# Antibody variants against RBM12, one change at a time

Our target is human RNA-binding protein 12 (RBM12): FCVYLKGLPFEAENKHVIDFFKKLDIVEDSIYIAYGPNGKATGEGFVEFRNEADYKAALCRHKQYMGNRFIQVHPITK

We start from this antibody Fv, with its heavy (H:) and light (L:) chains each numbered sequentially: VH: QVQLVQSGAEVKKPGASVKVSCKASGYTFTSYYMNWVRQAPRQGLEWMGMIQPSEGETRLNQKFKDRVTMTRDTSTSTVYMELSSLRSEDTAVYYCARSGRETMDYYFDYWGQGTLVTVSS VL: DIVMTQTPLSLSVTPGQPASISCRSSESLLETDGETYFYWYLHKPGQPPQLLIYLGSNRASGVPDRFSGSGSGTDFTLKISRVEAEDVGVYYCMQSYELPYTFGGGTKVEIK

The predicted pose of the binder on its target:
């Protein structure tokens, strides 16, 4: 149960992803944030959820705010 | 039919507070942000902040963060904006405006009629 | 904060003639979803503002086709192909790319 994140703030860290998905049961070790050579986030990431209910709730947070930017939450298709 | 109806005009003295209401109807109140935008005389539009009515979370323009409080009452589908420590520069028409849908874009598609707040000594 | 700069401050237009209003943003408003988070509003006297153009170039419901929005990234234009009496008011651009949302300073359109 994984989602793909786009539009992450360049200062994004794992703690911001955890807070964005607060009240949902995320797999914290699965959090991935892509970083560029300057040490800033490139705007992409992903995270896994432990159950389907929380995964569906995570998809409903699409275009909600992380800091001053709204972010995209997409389902991952195989 | 989407409708946003605001409370009436107010006259206040400097240092007082004002609380403006915006009652929503014709849509699912908790599914959209409610924004507050003001316009002082001979000035442009200024975004003050917004509230997500389902959880009451706010995003405030830092210019007003210490003086503005936004709240809502989901049982009456009403949002409130309270501006404290009023100054003459706060004389303006205050609008509520709806934005966003779940997973949608942030523009103001419906506006309240406006509430004139006059701050004079 | 993203600064939105409108020109001109005012226009005086003969009825039936075209009008053009420019807006520039201090940062690109194009998001990685391919959308441009830029808007035009019209504020007529005695009425609340009304949405004209959303997401760069889309006309809002009920807006006549004489209104068109165009532009890219940081430079945007609103055109009125034939100005009518009901088009009088102050036009504002706005961005919702990042908080705080910011408006341009406005362009007053009058009929000569």
């Amino acid at each position: 149960f994984c989602v793909y994140l786009k539009g992450l703030p360049f200062e994004a860290e794992n703690k911001h992803v955890i807070d964005f998905f607060k009240k949902l049961d995320i797999v914290e070790d699965s959090i991935y944030i892509a970083y560029g050579p300057n040490g800033k986030a490139t705007g992409e990431g992903f995270v896994e959820f432990r159950n389907e209910a929380d995964y569906k709730a995570a998809l409903c947070r699409h275009k909600q705010y992380m800091g001053n930017r709204f972010i995209q939450v997409h389902p991952i298709t195989k | 039919q989407v409708q946003l109806v605001q409370s009436g005009a107010e006259v206040k003295k400097p240092g007082a507070s004002v609380k403006v209401s915006c009652k929503a109807s014709g849509y699912t109140f908790t599914s959209y942000y409610m924004n507050w935008v003001r316009q002082a005389p001979r000035q442009g539009l200024e975004w003050m902040g917004m509230i997500q009515p389902s959880e009451g979370e706010t995003r405030l323009n830092q210019k007003f963060k210490d003086r503005v409080t936004m709240t809502r009452d989901t049982s009456t589908s009403t949002v409130y904006m309270e501006l404290s420590s009023l100054r003459s520069e706060d004389t303006a028409v205050y609008y509520c405006a709806r934005s966003g849908r779940e997973t949608m874009d942030y523009y103001f598609d419906y506006w309240g009629q406006g509430t004139l707040v006059t701050v004079s000594s | 904060d993203i600064v939105m700069t409108q020109t001109p401050l005012s226009l005086s237009v003969t009825p039936g003639q075209p009008a053009s209003i420019s807006c520039r943003s201090s940062e690109s408003l194009l998001e990685t979803d391919g959308e441009t988070y830029f808007y035009w509003y019209l504020h007529k006297p005695g009425q609340p503002p009304q949405l004209l153009i959303y997401l760069g170039s889309n006309r809002a419901s009920g807006v006549p086709d004489r209104f068109s929005g165009s532009g890219s990234g940081t430079d945007f234009t609103l055109k009125i192909s034939r100005v009518e009496a009901e088009d009088v008011g102050v036009y504002y651009c706005m961005q919702s790319y990042e908080l705080p949302y910011t408006f341009g300073g406005g362009t007053k359109v009058e009929i000569k």

All the structures and binding outcomes here are computed predictions, and none has been measured.

## Design 1: L:T32L

The predicted effect of L:T32L is probably to reduce target engagement relative to the start. In CDR-L1, the threonine forms a hydrogen bond with the target's Q72. Leucine has no hydroxyl to offer, and rests against target residues K6 and G43 instead.

New hydrogen bonds appear elsewhere, including one from L:D33 to Q72, while H:R59 lets go of the target's G67 backbone. The exchange seems not to pay, so the start remains our working design.

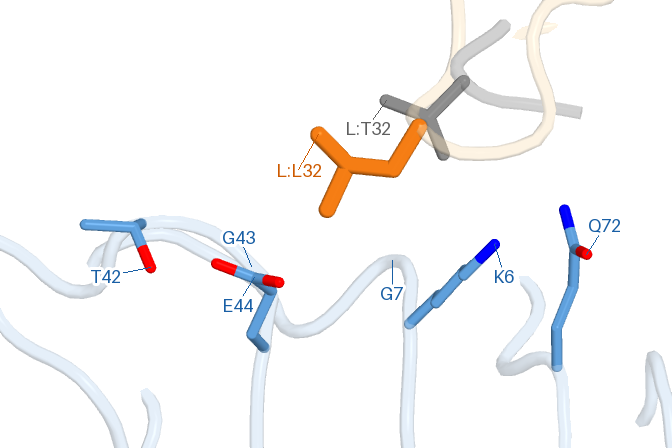
Here is L:T32L, with the old side chain in gray, the new one in orange, and target residues including K6, G43 and Q72 in blue. These views use one predicted model apiece and draw its polar contacts as dashes; the description keeps to bonds found in a majority of the models.

## Design 2: H:R101H

When we introduce H:R101H, the predicted complex is about as tight as before. This CDR-H3 arginine has no stable contact with the target, whereas histidine makes a hydrogen bond to the target's Q64. L:E98 also settles against the target's R69. So added contacts need not mean a better design, and we keep the arginine.

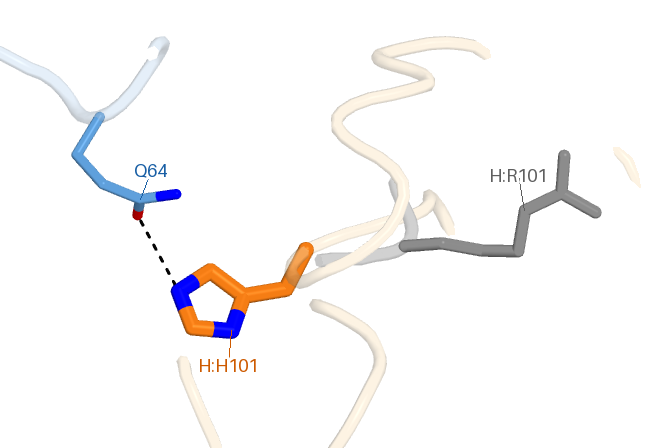
We see H:R101H beside the target's Q64, with the old binder superimposed on the new pose.

## Design 3: H:R101I

Now H:R101I: predicted binding holds steady against the working design. Isoleucine, like arginine, finds no lasting partner on the target. Simply trading the positive charge for a hydrophobic side chain appears to do little, and we leave this change behind.

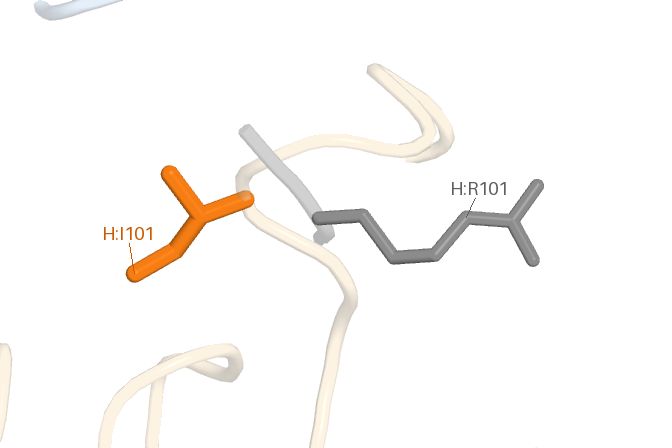
This is H:R101I, with no target residue near enough to be drawn.

## Design 4: H:R101Y

With H:R101Y, the antibody is predicted to rank above the working design as a binder. Where arginine had no steady contact, tyrosine just grazes the target's Q64.

Perhaps its large aromatic ring suits the loop better than histidine or isoleucine does, but so faint a contact does not explain the gain. We carry H:R101Y forward.

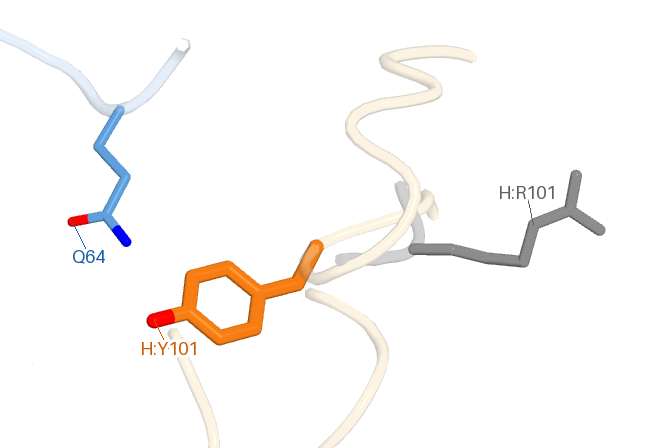
H:R101Y appears with the target's Q64, the old binder overlaid on the new pose.

## Design 5: H:R59M

It is H:R59M that we consider next, and modelled binding holds. In CDR-H2, the arginine lies against the target's Y65 and donates hydrogen bonds to the backbone of Y65 and G67. Methionine keeps only the packing.

Meanwhile, H:Y33 meets Y65, and H:Y101 leans on the target's Q64, which may make up for the missing bonds. The working design keeps its arginine.

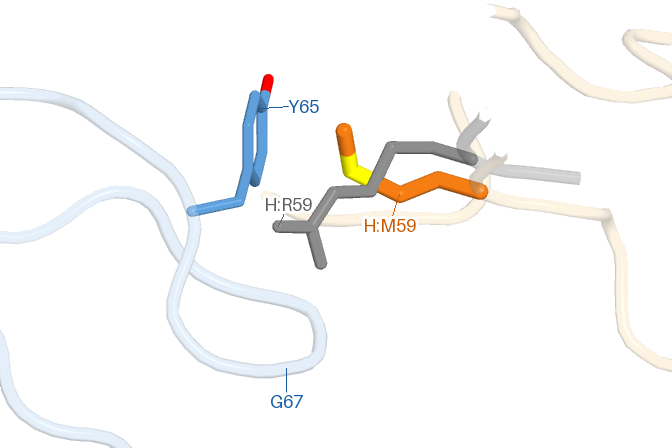
This view shows H:R59M near the target's Y65 and G67.

## Design 6: L:L99F

The computed effect of L:L99F is reduced engagement relative to the working design. Locally, little seems to happen. Either side chain at this CDR-L3 position touches the target's Y65 and N68, and the main-chain hydrogen bond with N68 survives.

But look at the neighbours. Although H:Y33 gains contact with Y65, H:R59 stops packing there. L:Y37 loses its hydrogen bond to the target's K63, and the L:Y97 backbone loses its bond to the target's R69. The bulkier ring plausibly nudges these partners apart, and we stay with leucine.

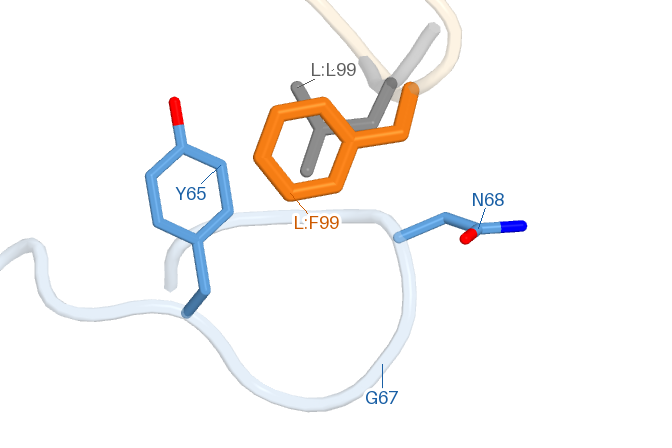
Here L:L99F is shown with the target's Y65, G67 and N68.

## Design 7: L:E31W

When L:E31W goes in, the modelled complex is about as tight as the working design's. This CDR-L1 glutamate forms a salt bridge with the target's R69 and touches its F70. Tryptophan gives up the charge and spreads across the target's K63, R69, F70, I71 and Q72.

The heavy chain gains contacts too, including a salt bridge from H:E55 to the target's K23, but L:D33 loses its salt bridge to K63. Gains and losses may cancel, and we do not keep the change.

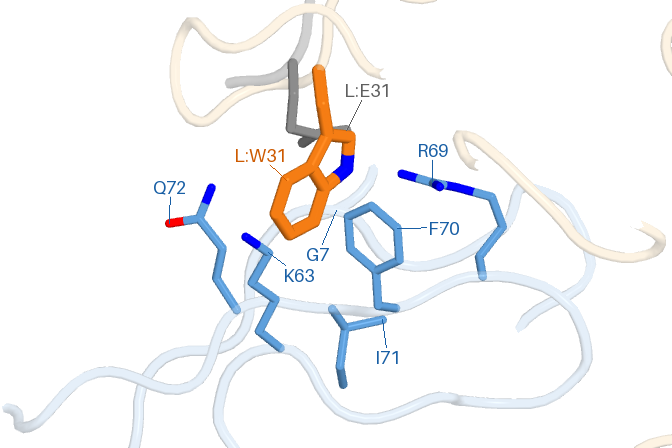
We see L:E31W among the target's G7, K63 and R69 through Q72.

## Design 8: L:E31F

Now L:E31F: predicted binding improves over the working design. Phenylalanine also gives up the salt bridge to the target's R69, and lies against its G7 and the strand residues F70, I71 and Q72.

Compare that with tryptophan. This time, L:D33 stays paired with the target's K63. We can infer that this surface welcomes an aromatic ring, provided it leaves the nearby charge pair intact. L:E31F joins H:R101Y in the working design.

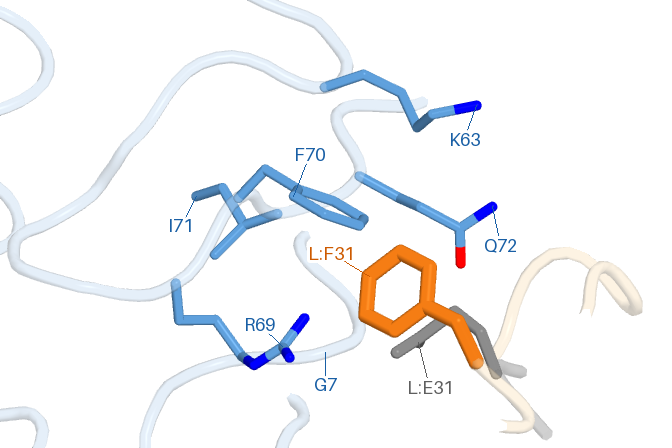
This is L:E31F, with the target's G7, K63 and R69 through Q72.

## Design 9: L:D33Y

With L:D33Y, the antibody is predicted to rank far below the working design as a binder. We have replaced the CDR-L1 aspartate that pairs with the target's K63 with a large, neutral ring.

The antibody can no longer be placed reliably on the target, so we cannot say what tyrosine touches. Tryptophan at L:31 lost the same salt bridge without a net penalty, so added bulk may matter here as well as lost charge. The aspartate stays.

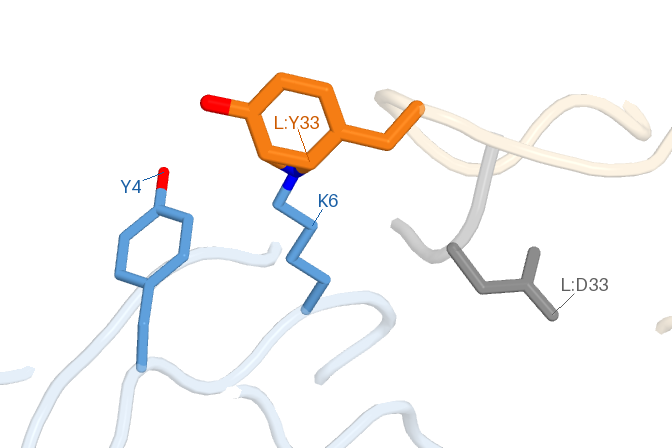
L:D33Y is drawn near the target's Y4 and K6, with the old binder superimposed on the new pose.

## Design 10: H:M104N

It is H:M104N that concerns us here, and computed binding stays about the same. The CDR-H3 methionine touches the target's H62 and K63. The shorter, polar asparagine retains only K63, while H:Y101 gains a hydrogen bond to the target's Q64. Methionine's extra reach looks dispensable, but our working design is unchanged.

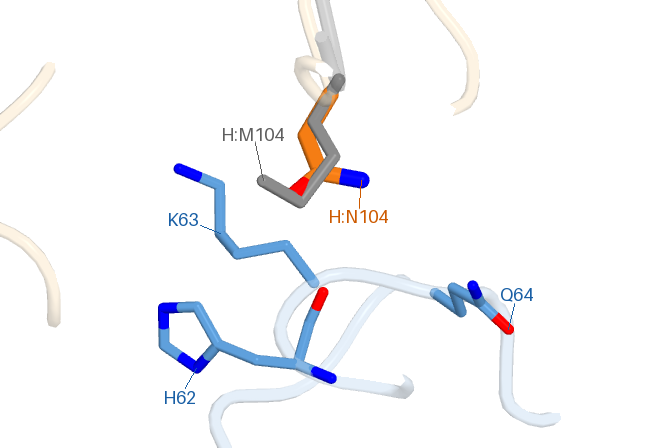
This view shows H:M104N beside the target's H62, K63 and Q64.

## Design 11: H:M104A

The predicted effect of H:M104A is improved engagement relative to the working design. Like asparagine, alanine drops methionine's contact with the target's H62 and still meets K63. Now it is the backbone of H:Y101 that gains a hydrogen bond to the target's Q64.

One reading is that a very small side chain lets CDR-H3 settle in a way that neither methionine nor asparagine allows. We carry H:M104A forward.

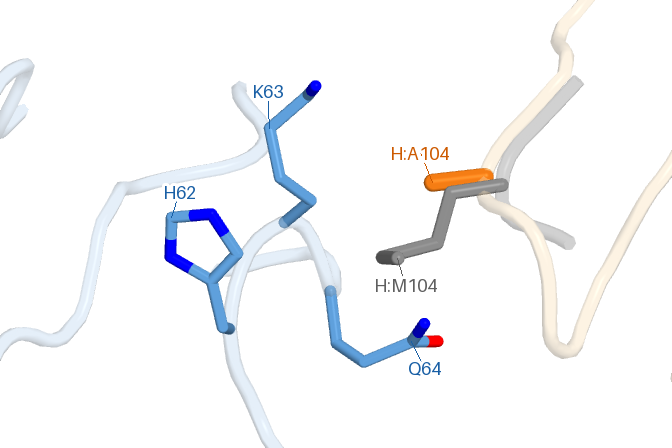
Here H:M104A appears with the target's H62, K63 and Q64.

## Design 12: H:M50E

When we introduce H:M50E, the predicted complex is far weaker. Methionine in CDR-H2 sits against the target's Y65, which glutamate hardly reaches. H:R59 also loses its hydrogen bonds to the target's backbone at Y65 and G67.

A carboxylate is costly to strip of water, and is probably a poor partner for this aromatic ring. New salt bridges from H:E55 and H:E57 to the target's K23 and K22, respectively, do not rescue the design. We keep methionine.

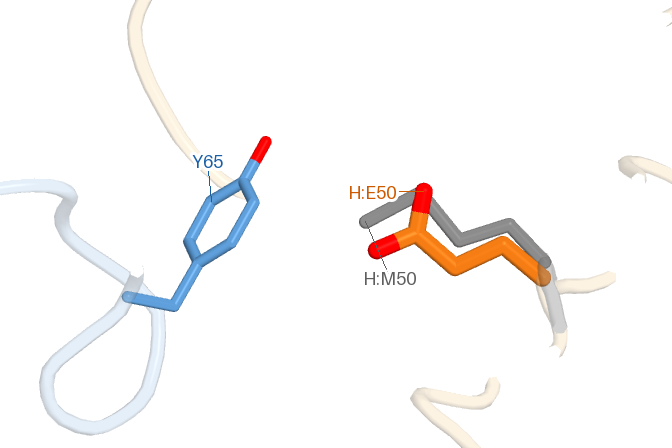
We see H:M50E next to the target's Y65.

## Design 13: L:Y37F

Now L:Y37F: modelled binding deteriorates sharply against the working design. All we remove from CDR-L1 is a hydroxyl. The ring still touches the target's F70, but the hydrogen bond to its K63 is gone.

Despite new salt bridges elsewhere, H:Y101 stops packing against the target's Q64, L:F31 leaves its G7, and L:Y97 loses the backbone bond to its R69. This suggests that the hydroxyl helps keep the wider interface aligned. Tyrosine stays.

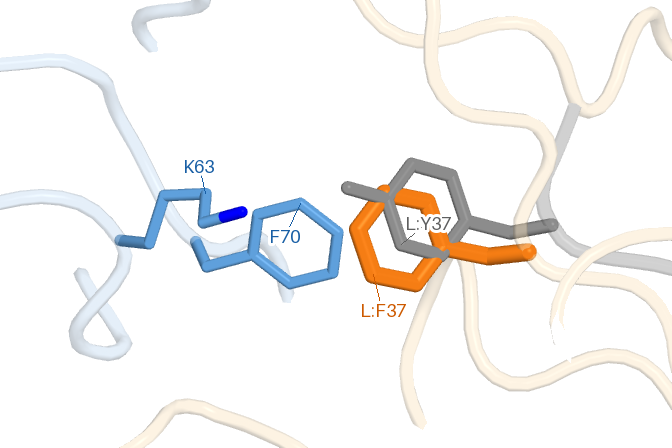
This is L:Y37F, with the target's K63 and F70.

## Design 14: L:T32L

With L:T32L, this time made in the current working design, the antibody is predicted to rank lower as a binder. Again the hydrogen bond to the target's Q72 gives way to contact with its K6, and now the adjacent L:F31 loses touch with the target's G7.

H:E55 and H:E57 gain salt bridges, apparently without making up the loss. Both backgrounds point toward a small polar residue here, and we keep threonine.

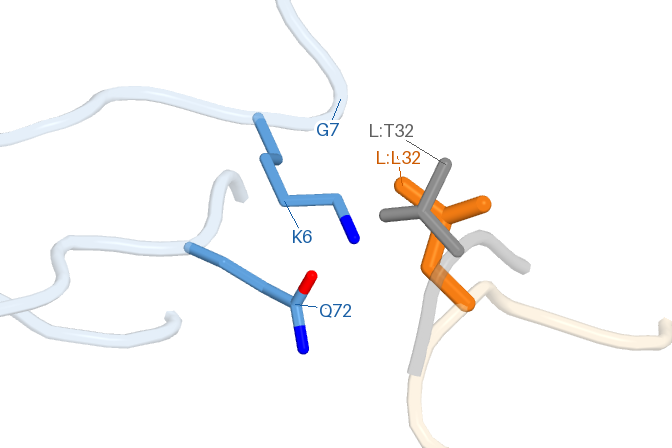
Here L:T32L is shown beside the target's K6, G7 and Q72.

## What this target wants from a binder

Our best design overall carries H:R101Y/H:M104A/L:E31F. It is predicted to bind far better than the start, with a confidently modelled interface.

Here is its sequence: VH: QVQLVQSGAEVKKPGASVKVSCKASGYTFTSYYMNWVRQAPRQGLEWMGMIQPSEGETRLNQKFKDRVTMTRDTSTSTVYMELSSLRSEDTAVYYCARSGYETADYYFDYWGQGTLVTVSS VL: DIVMTQTPLSLSVTPGQPASISCRSSESLLFTDGETYFYWYLHKPGQPPQLLIYLGSNRASGVPDRFSGSGSGTDFTLKISRVEAEDVGVYYCMQSYELPYTFGGGTKVEIK

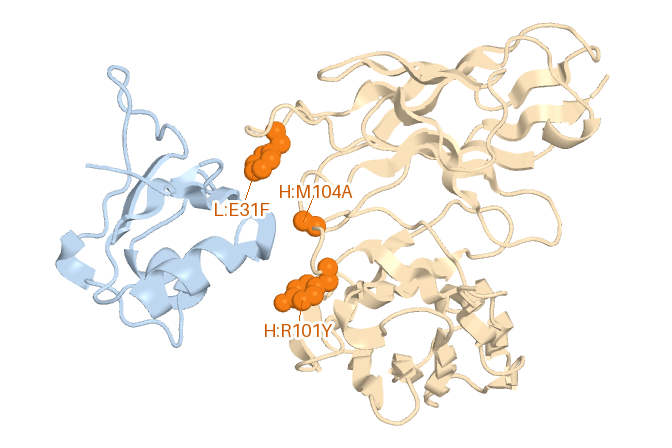
The whole final complex shows the target in pale blue and the binder in pale orange, with the side chains of H:R101Y/H:M104A/L:E31F as orange spheres.

So what do the predictions favor? Around the target's K63, they favor specific polar partners: the carboxylate of L:D33 and the hydroxyl of L:Y37, with H:Y106 bonding to the lysine's backbone. At the target's Q72, they favor the small hydrogen-bonding side chain of L:T32.

Around the target's Y65, they favor moderately sized hydrophobic side chains at H:M50 and L:L99. L:Y101 and H:R59 add hydrogen bonds there, although methionine does about as well as that arginine. Along the target's strand from R69 to Q72, they favor phenylalanine at L:31, while L:Y97 holds R69. In CDR-H3, they favor tyrosine at H:101, beside the target's Q64, and a small alanine at H:104.

They argue against a negative charge at H:50, a bulky ring at L:33 or L:99, leucine at L:32, and losing the hydroxyl at L:37. And they give us little reason to chase salt bridges to the target's K22 or K23 at the expense of the contacts around its K63 and Y65.